Fitting a nanobody to a SnoaL-like domain-containing protein

The site on this SnoaL-like domain-containing protein posed a mixed chemical problem: aromatic and aliphatic side chains lay beside charged ones, and a binder had to cover the oily surface without burying charges unpaired. Every structure and outcome here was computed rather than measured, with each effect based on how a prediction rated the interface.

The target sequence was: MDDADDFLAWVRSALYRAEMALHDGDAAPRRALWSRNEPVSILGAWRNAYGQQEIDEAFAVLERAFSNCTSYSFELQAYDVVGAMAYTAGLEHISTSVDGQPRSYTLRATQVYRRENGEWKVAHRHADTVAE

The starting nanobody was: EVQLVESGGGLVQPGGSLTLSCAASGFTFSTHVMAWYRQAPGKKRELVAGVFGSGIAFYMDSVKGRFTISRDNAKNSVYLQMNSLRAEDTAVYYCAAGDSPKIFGPFDYWGQGTLVTVSS

Predicted complex (target, then binder):
Amino acid sequence: MDDADDFLAWVRSALYRAEMALHDGDAAPRRALWSRNEPVSILGAWRNAYGQQEIDEAFAVLERAFSNCTSYSFELQAYDVVGAMAYTAGLEHISTSVDGQPRSYTLRATQVYRRENGEWKVAHRHADTVAE
Amino acid sequence: EVQLVESGGGLVQPGGSLTLSCAASGFTFSTHVMAWYRQAPGKKRELVAGVFGSGIAFYMDSVKGRFTISRDNAKNSVYLQMNSLRAEDTAVYYCAAGDSPKIFGPFDYWGQGTLVTVSS
């Protein structure tokens, strides 16, 4: 068992559950997995967020907007773990309701992670819609 | 045909106020995210504020507390109340609308813009 196996297990468990909760209108698990150590950032299609305050605000909007998640899956396409840093890249397939209206969509997402006090935390996210 | 027509831009002194309006037609307004973007000369277009059909709003940090976005779904209109204006708010302001399936993607429809100049 190496660091990569531990990391992937975390991605497929804690991170997955946090994403399900977020898309069901509860951002608390996702916020808890986000690093509190600057720098942190999100580069998204509708908003860039730099620093913990802007990221907290982005999650506040999303938790008000999301409800009735019926599925979330992450199709892992690339990853690596090097020391205390890791990244994932892949496709997020989401079915939820946005502003009370059912939506299904796919995002291409890359996330960068830091291991902090024995726990993996998200430090950066880049995500955009994929072209059809 | 989709149309987004902005109005309300103009010249205003620092500390002043303006209300921008955007009249929308050609799509189901109540199900779209509406937003205001701005572009200053030589700079990238940036999100200023947005609002979901339900009235949930979000803002860039530099305008929080000074700008208020709102919408009237009965009039197919979105508004930006801009208070305590500063020189750095000078830009062309664009109304944008996002198709419901693409809440995180590029906005699908854009207006022609309305100029706001903040100068003494």

Numbering is sequential along each chain, not by an antibody scheme. The nanobody began with its CDR2 loop against target Asp99 and a helix, and its CDR3 loop against hydrophobic residues including target Trp46 and Tyr105. Each round changed the template, meaning the best nanobody so far.

Round 1 changed Ser30 to Leu, Thr31 to Arg, Gly53 to Arg and Ile103 to Leu. Ser30 had no steady partner and Thr31 only grazed the target, while the Gly53 backbone hydrogen-bonded to target Asp99 and Ile103 lay against target Phe66, Val98 and Tyr105. The variant ranked lower and could not be placed reliably. Arginine may have crowded the loop at position 53.

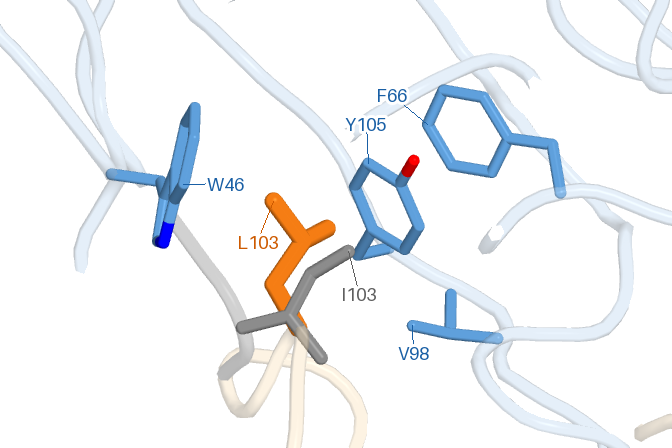
Ile103 (gray) to Leu (orange), with target Trp46, Phe66, Val98 and Tyr105 (blue). In every panel, a dashed line is a polar contact in that particular model; the text goes by what most predictions agree on, which may be fewer bonds.

Round 2 changed Thr31 to Ile, Phe52 to Ile, Ser100 to Gly and Pro106 to Ala. Phe52 covered target Ala65, Val98 and Asp99, Ser100 hydrogen-bonded to target Arg103, and the others made glancing contact. This design ranked worse, its position uncertain. Losing a ring and loosening CDR3 were both plausible causes.

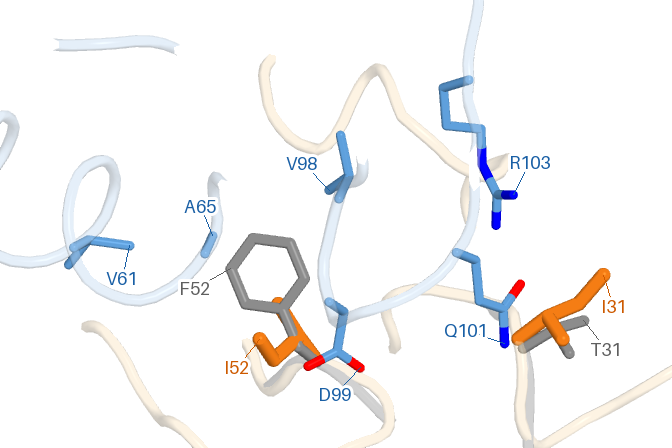
Thr31 to Ile and Phe52 to Ile, overlaid on the template's pose, near target Ala65, Val98 and Gln101.

Round 3 changed Ile56 to Tyr, against target Arg64, and Ile103 to Trp, among target Phe66, Val98 and Tyr105. The pair ranked lower, with no dependable arrangement. Either ring may have been too bulky.

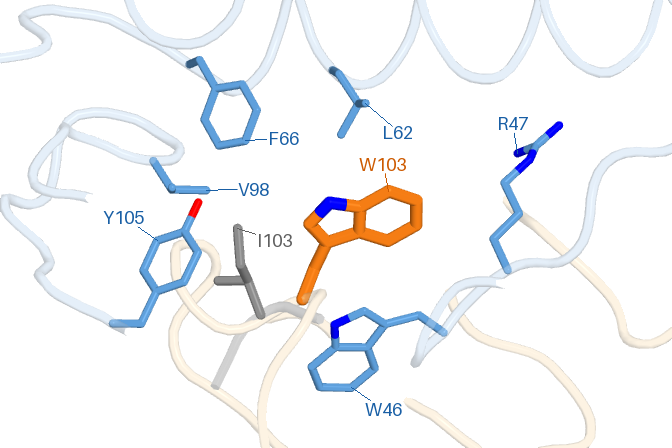
Ile103 to Trp, with target Trp46, Phe66, Val98 and Tyr105.

Round 4 changed Ser100 to Thr, at the hydrogen bond to target Arg103, and Gly105 to Ser, where glycine brushed target Ala45 and Thr129. It ranked about the same. Thr100 traded that bond for packing against target Val98, which nanobody Ile103 released, so gains and losses perhaps cancelled.

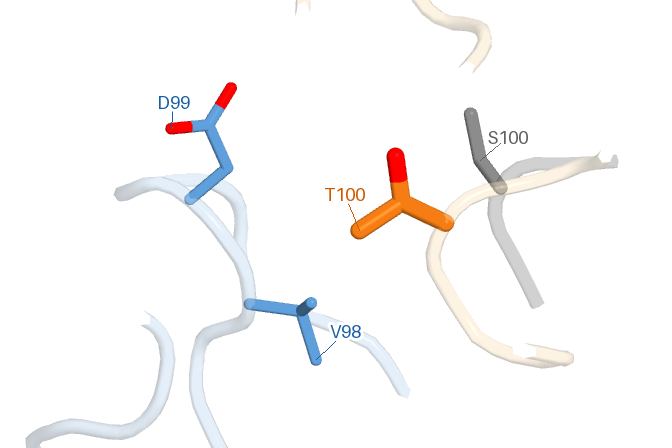
Ser100 to Thr, with the template overlaid on the new pose, beside target Val98 and Asp99.

Round 5 changed Thr31 to Phe and Tyr59 to Phe. Thr31 skimmed target Gln101 and Arg103, and Tyr59 skimmed target Arg47. The result ranked worse and had no clear placement, which such light contacts did not explain.

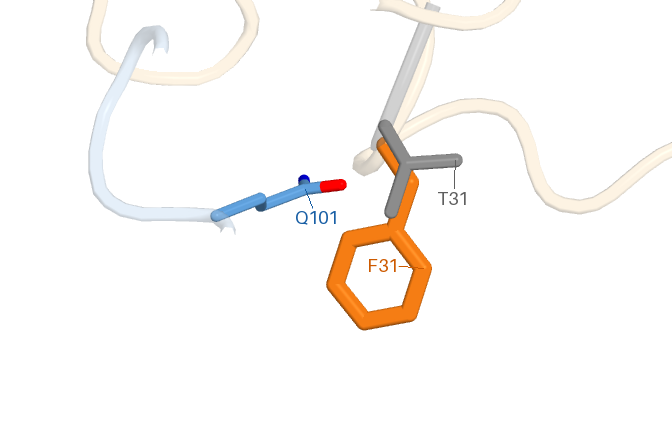
Thr31 to Phe, beside target Gln101.

Round 6 changed Ala57 to Ser, Ser100 to Thr, Pro101 to Ala and Ile103 to Leu. Ala57 and Pro101 made faint contacts, Ser100 bonded to target Arg103, and Ile103 met target Phe66, Val98 and Tyr105. Ranking higher, this design became the template. Thr100 reached target Val98 while keeping the bond, Ala101 rested on target Arg103, and Leu103 moved onto target Trp46. Removing proline may have let the loop settle, though no change was tested alone.

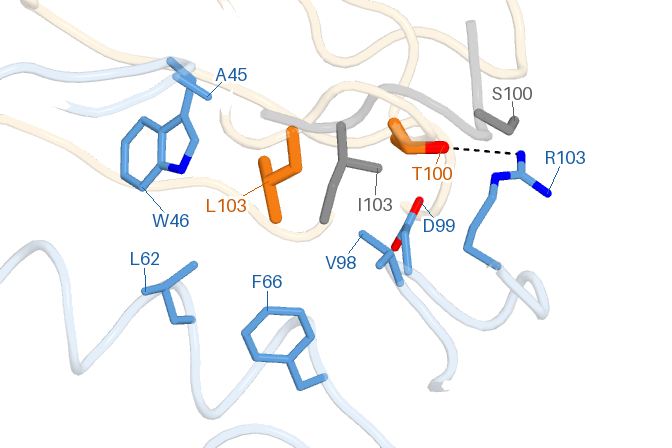
Ile103 to Leu and Ser100 to Thr, with target Trp46, Val98 and Arg103.

Round 7 changed Ser57 to Gln and Phe104 to Asp. Ser57 grazed target Arg64, and Phe104 nestled among target Ala45, Leu62, Phe66, Tyr105 and Leu107. The variant ranked level with the template. Gln57 gained a backbone hydrogen bond to target Arg64, and Asp104 formed one to target Ala45 plus a salt bridge to target Arg125. These perhaps offset losing the ring and the bond from Thr100 to target Arg103.

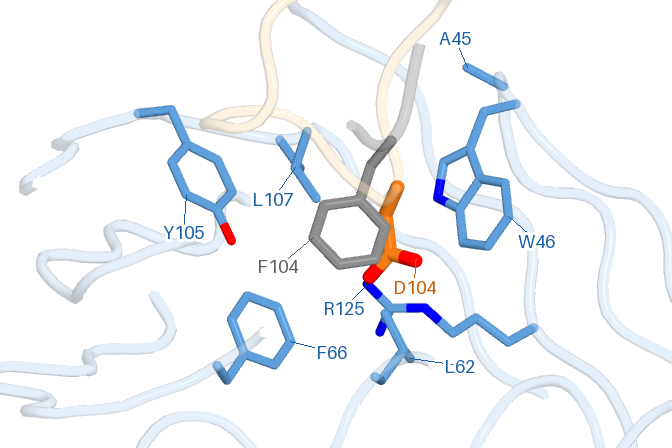
Phe104 to Asp, with target Ala45, Leu107 and Arg125.

Round 8 changed Thr100 to Gly, Ala101 to Pro, Leu103 to Val and Pro106 to Ala. Between them, the first three held target Val98, Arg103 and Trp46, while Pro106 had no steady partner. The design ranked far lower and lacked a reliable fit. Shorter side chains and relocated proline probably disrupted CDR3.

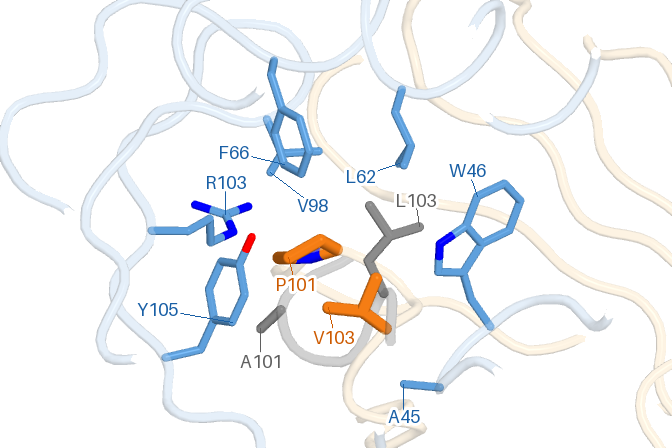
Leu103 to Val and Ala101 to Pro, with target Trp46, Val98 and Arg103.

Round 9 changed Phe52 to Tyr, Gly53 to Ser, Ser54 to Tyr and Phe104 to Leu. The first three surrounded target Asp99, with Gly53 and Ser54 hydrogen-bonding to it, and Phe104 filled the hydrophobic patch. It ranked far worse, with placement unresolved. Tyrosine probably could not reproduce serine's short reach to the carboxylate, although any of these changes could have contributed.

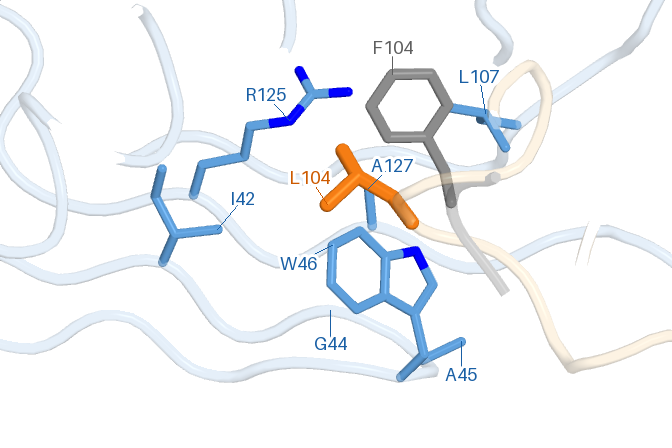
Phe104 to Leu, with target Ala45, Trp46 and Leu107.

Round 10 changed Phe104 to Tyr, in that same patch, and Gly105 to Asn, at the fringe of target Ala45 and Thr129. The ranking hardly moved. Tyr104 kept target Ala45 and Leu107 and exchanged its other partners for target Gly44 and Ala127, suggesting an alternative seat for the ring. Asn105 only brushed target Trp46.

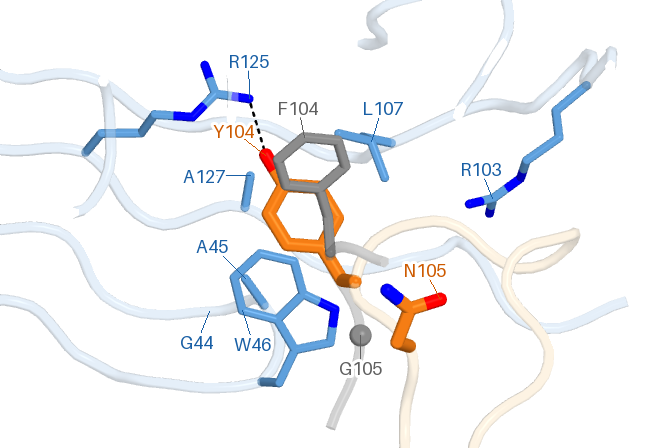
Phe104 to Tyr and Gly105 to Asn, with target Gly44, Ala45, Trp46 and Ala127.

Round 11 changed Pro106 to Ala and Phe107 to Trp, neither in steady contact with the target. This variant ranked about equally, presumably because the replacements also stayed clear.

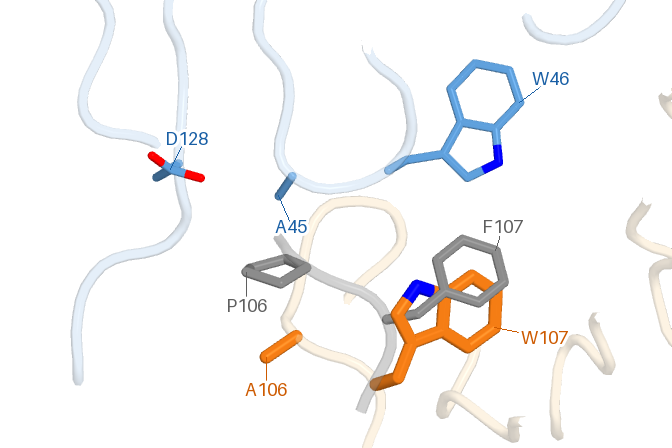
Pro106 to Ala and Phe107 to Trp, with target Ala45, Trp46 and Asp128.

Round 12 changed Val33 to Ile and Gly98 to Leu, which likewise lacked steady partners. The design ranked better, and both changes entered the template. Ile33 remained off the target and Leu98 merely grazed target Trp46. Contacts explained little, but the added bulk may have braced the loops.

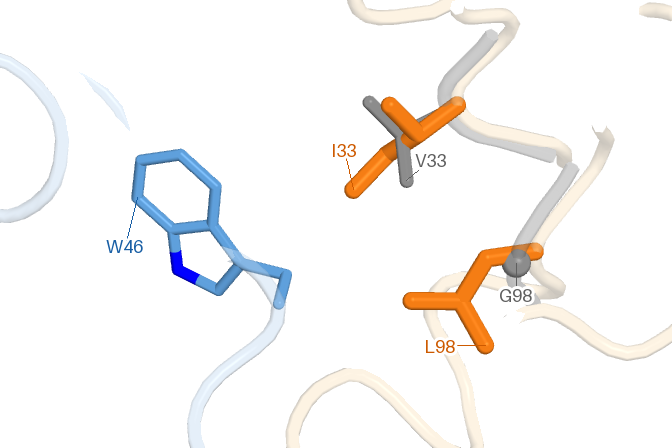
Gly98 to Leu and Val33 to Ile, with target Trp46.

Round 13 changed Ile56 to Tyr and Ser57 to Ala, both beside target Arg64, with Thr100 to Gly and Ala101 to Pro, both contacting target Arg103. It ranked far lower and yielded no trustworthy arrangement. As in round 8, glycine followed by proline may have distorted CDR3, though Tyr56 was also suspect after round 3.

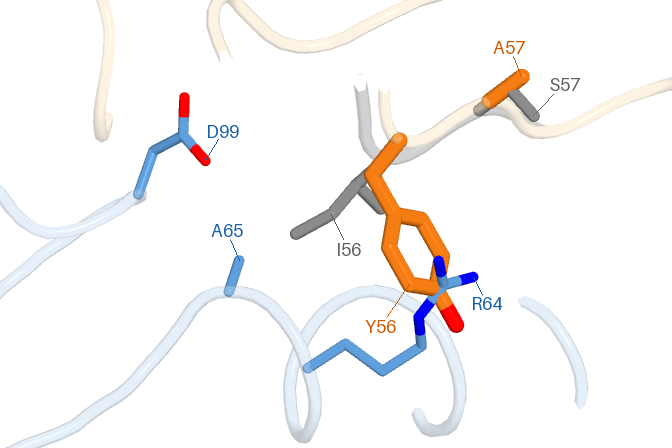
Ile56 to Tyr and Ser57 to Ala, overlaid on the template's pose, near target Arg64, Ala65 and Asp99.

Round 14 changed Gly53 to Arg, at the backbone bond to target Asp99, and Phe58 to Ile, where the ring spanned target Trp46 and Val61. The pair ranked far worse, leaving the geometry uncertain. Crowding in the loop or lost aromatic packing could have been responsible.

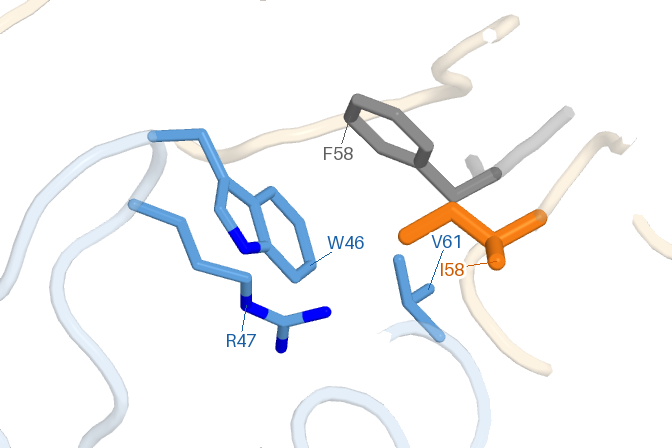
Phe58 to Ile, with target Trp46, Arg47 and Val61.

Round 15 changed Phe52 to Tyr and Ser54 to Phe. Phe52 lay against target Val61, Ala65 and Asp99, and Ser54 bonded to that aspartate through backbone and side chain. The design ranked far lower, without a convincing fit. Phenylalanine cannot replace serine's hydroxyl bond, a likely cost, but Tyr52 might also have fitted poorly.

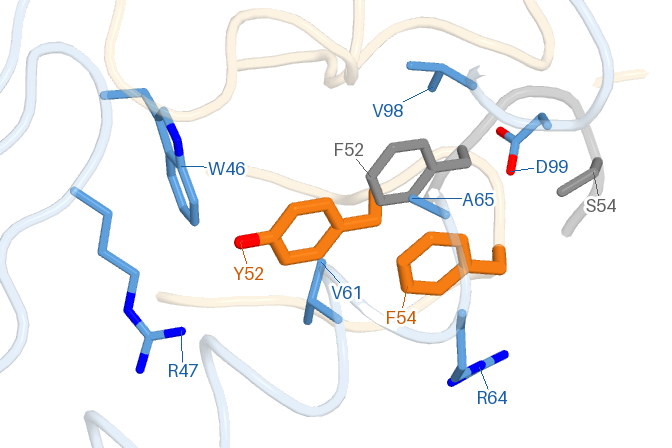
Phe52 to Tyr and Ser54 to Phe, with target Val61, Ala65 and Asp99.

Round 16 changed Thr100 to Leu and Phe104 to Ile. Thr100 bonded to target Arg103, while Phe104 touched target Ala45, Phe66, Tyr105 and Leu107 and made a backbone bond to target Thr129. The variant ranked far worse. Leu100 met target Val98 and Asp99, and Ile104 met target Ala45, Leu107 and Asp128. Losing the old bonds and aromatic contacts together apparently outweighed new bonds from nanobody Tyr37 and Ser57 to target Trp46 and Arg64.

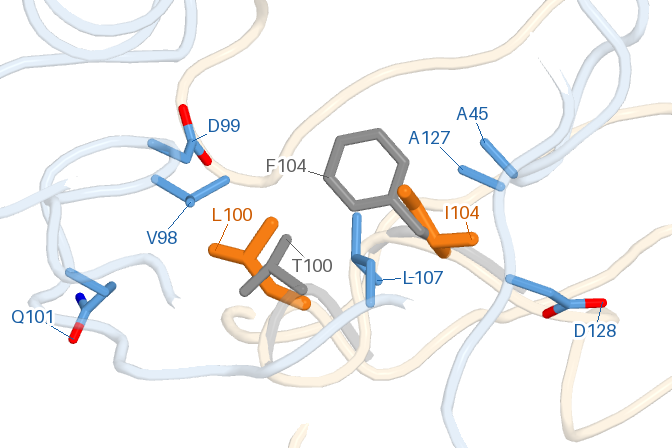
Phe104 to Ile and Thr100 to Leu, with target Ala45, Val98, Asp99 and Leu107.

Round 17 changed Phe52 to Met, Ser57 to Arg, Leu103 to Lys and Phe104 to Ile. Both rings occupied the patches just described, Ser57 skimmed target Arg64, and Leu103 touched target Trp46, Phe66 and Val98. This combination ranked far lower and could not be positioned with confidence. Removing rings while putting charge into an oily site probably hurt.

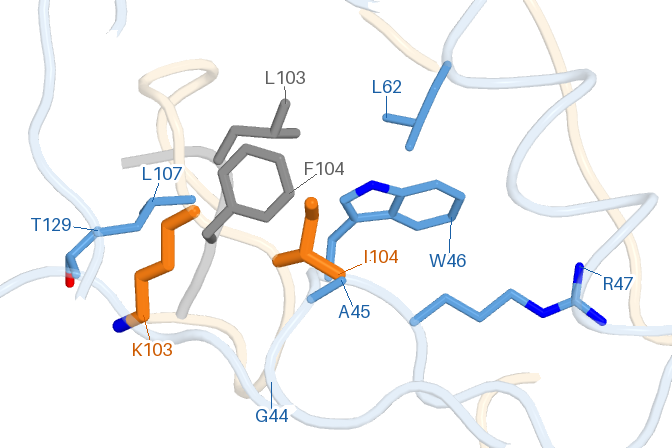
Phe104 to Ile and Leu103 to Lys, overlaid on the template's pose, near target Ala45, Trp46 and Leu107.

Round 18 changed Gly105 to Ser and Asp108 to Glu. Gly105 brushed target Gly44 and Ala45, and Asp108 had no steady partner. The design ranked higher, and both changes were kept. Ser105 hydrogen-bonded to target Thr129, nanobody Ile56 gained packing against target Ala65, and Glu108 stayed clear. The new bond plausibly helped, but Ser105 had not formed it in round 4, so it seemed to depend on the surrounding loop.

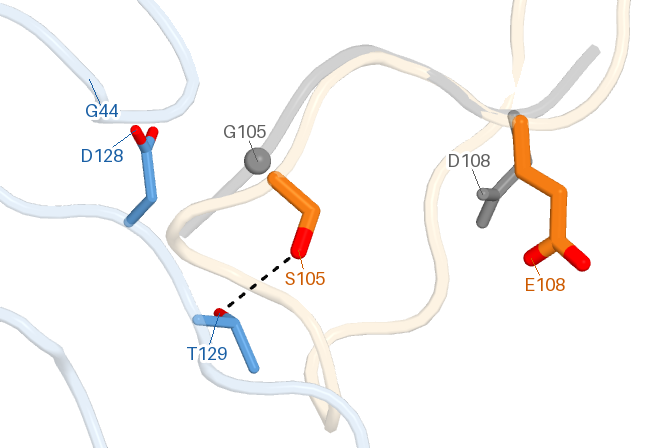
Gly105 to Ser and Asp108 to Glu, with target Gly44, Asp128 and Thr129.

The best design combined the changes from rounds 6, 12 and 18. It ranked far higher than the start, with a predicted interface of moderate confidence.

Its sequence was: EVQLVESGGGLVQPGGSLTLSCAASGFTFSTHIMAWYRQAPGKKRELVAGVFGSGISFYMDSVKGRFTISRDNAKNSVYLQMNSLRAEDTAVYYCAALDTAKLFSPFEYWGQGTLVTVSS

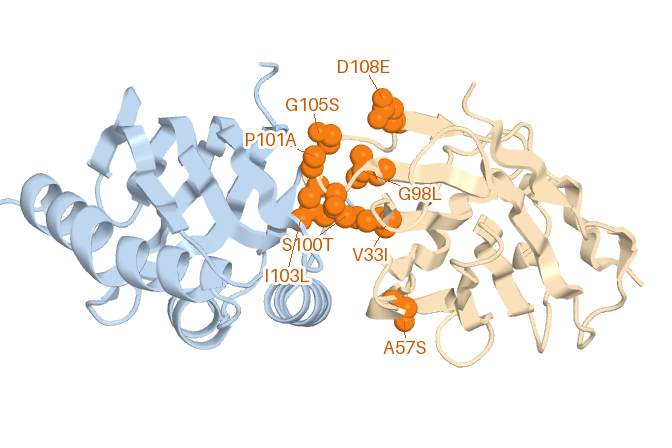
The final complex, with the target pale blue, the nanobody pale orange and side chains differing from the start as orange spheres.

Because changes always came in groups, preferences at single positions remained inferences. In the nanobody's CDR2, the predictions favored small Gly53 and Ser54 for hydrogen bonds to target Asp99, flanked by hydrophobic Phe52, Ile56 and Phe58 against the target's helix and Trp46. In CDR3, they favored compact Thr100 and Ala101 at target Arg103, aliphatic Leu103 at target Trp46 and Phe66, and a Ser105 hydroxyl at target Thr129, possibly supported by nanobody Ile33 and Leu98. Position 104 suited an aromatic ring, yet tolerated aspartate in a variant that gained polar contacts.

The predictions disfavored designs with bulky residues at nanobody positions 53 and 54, tyrosine at 56, glycine at 100, replacements for Phe52 or Phe58, tryptophan, valine or lysine at 103, or aliphatic residues at 104. Overall, they favored closely fitted hydrophobic side chains bordered by small hydrogen-bonding ones.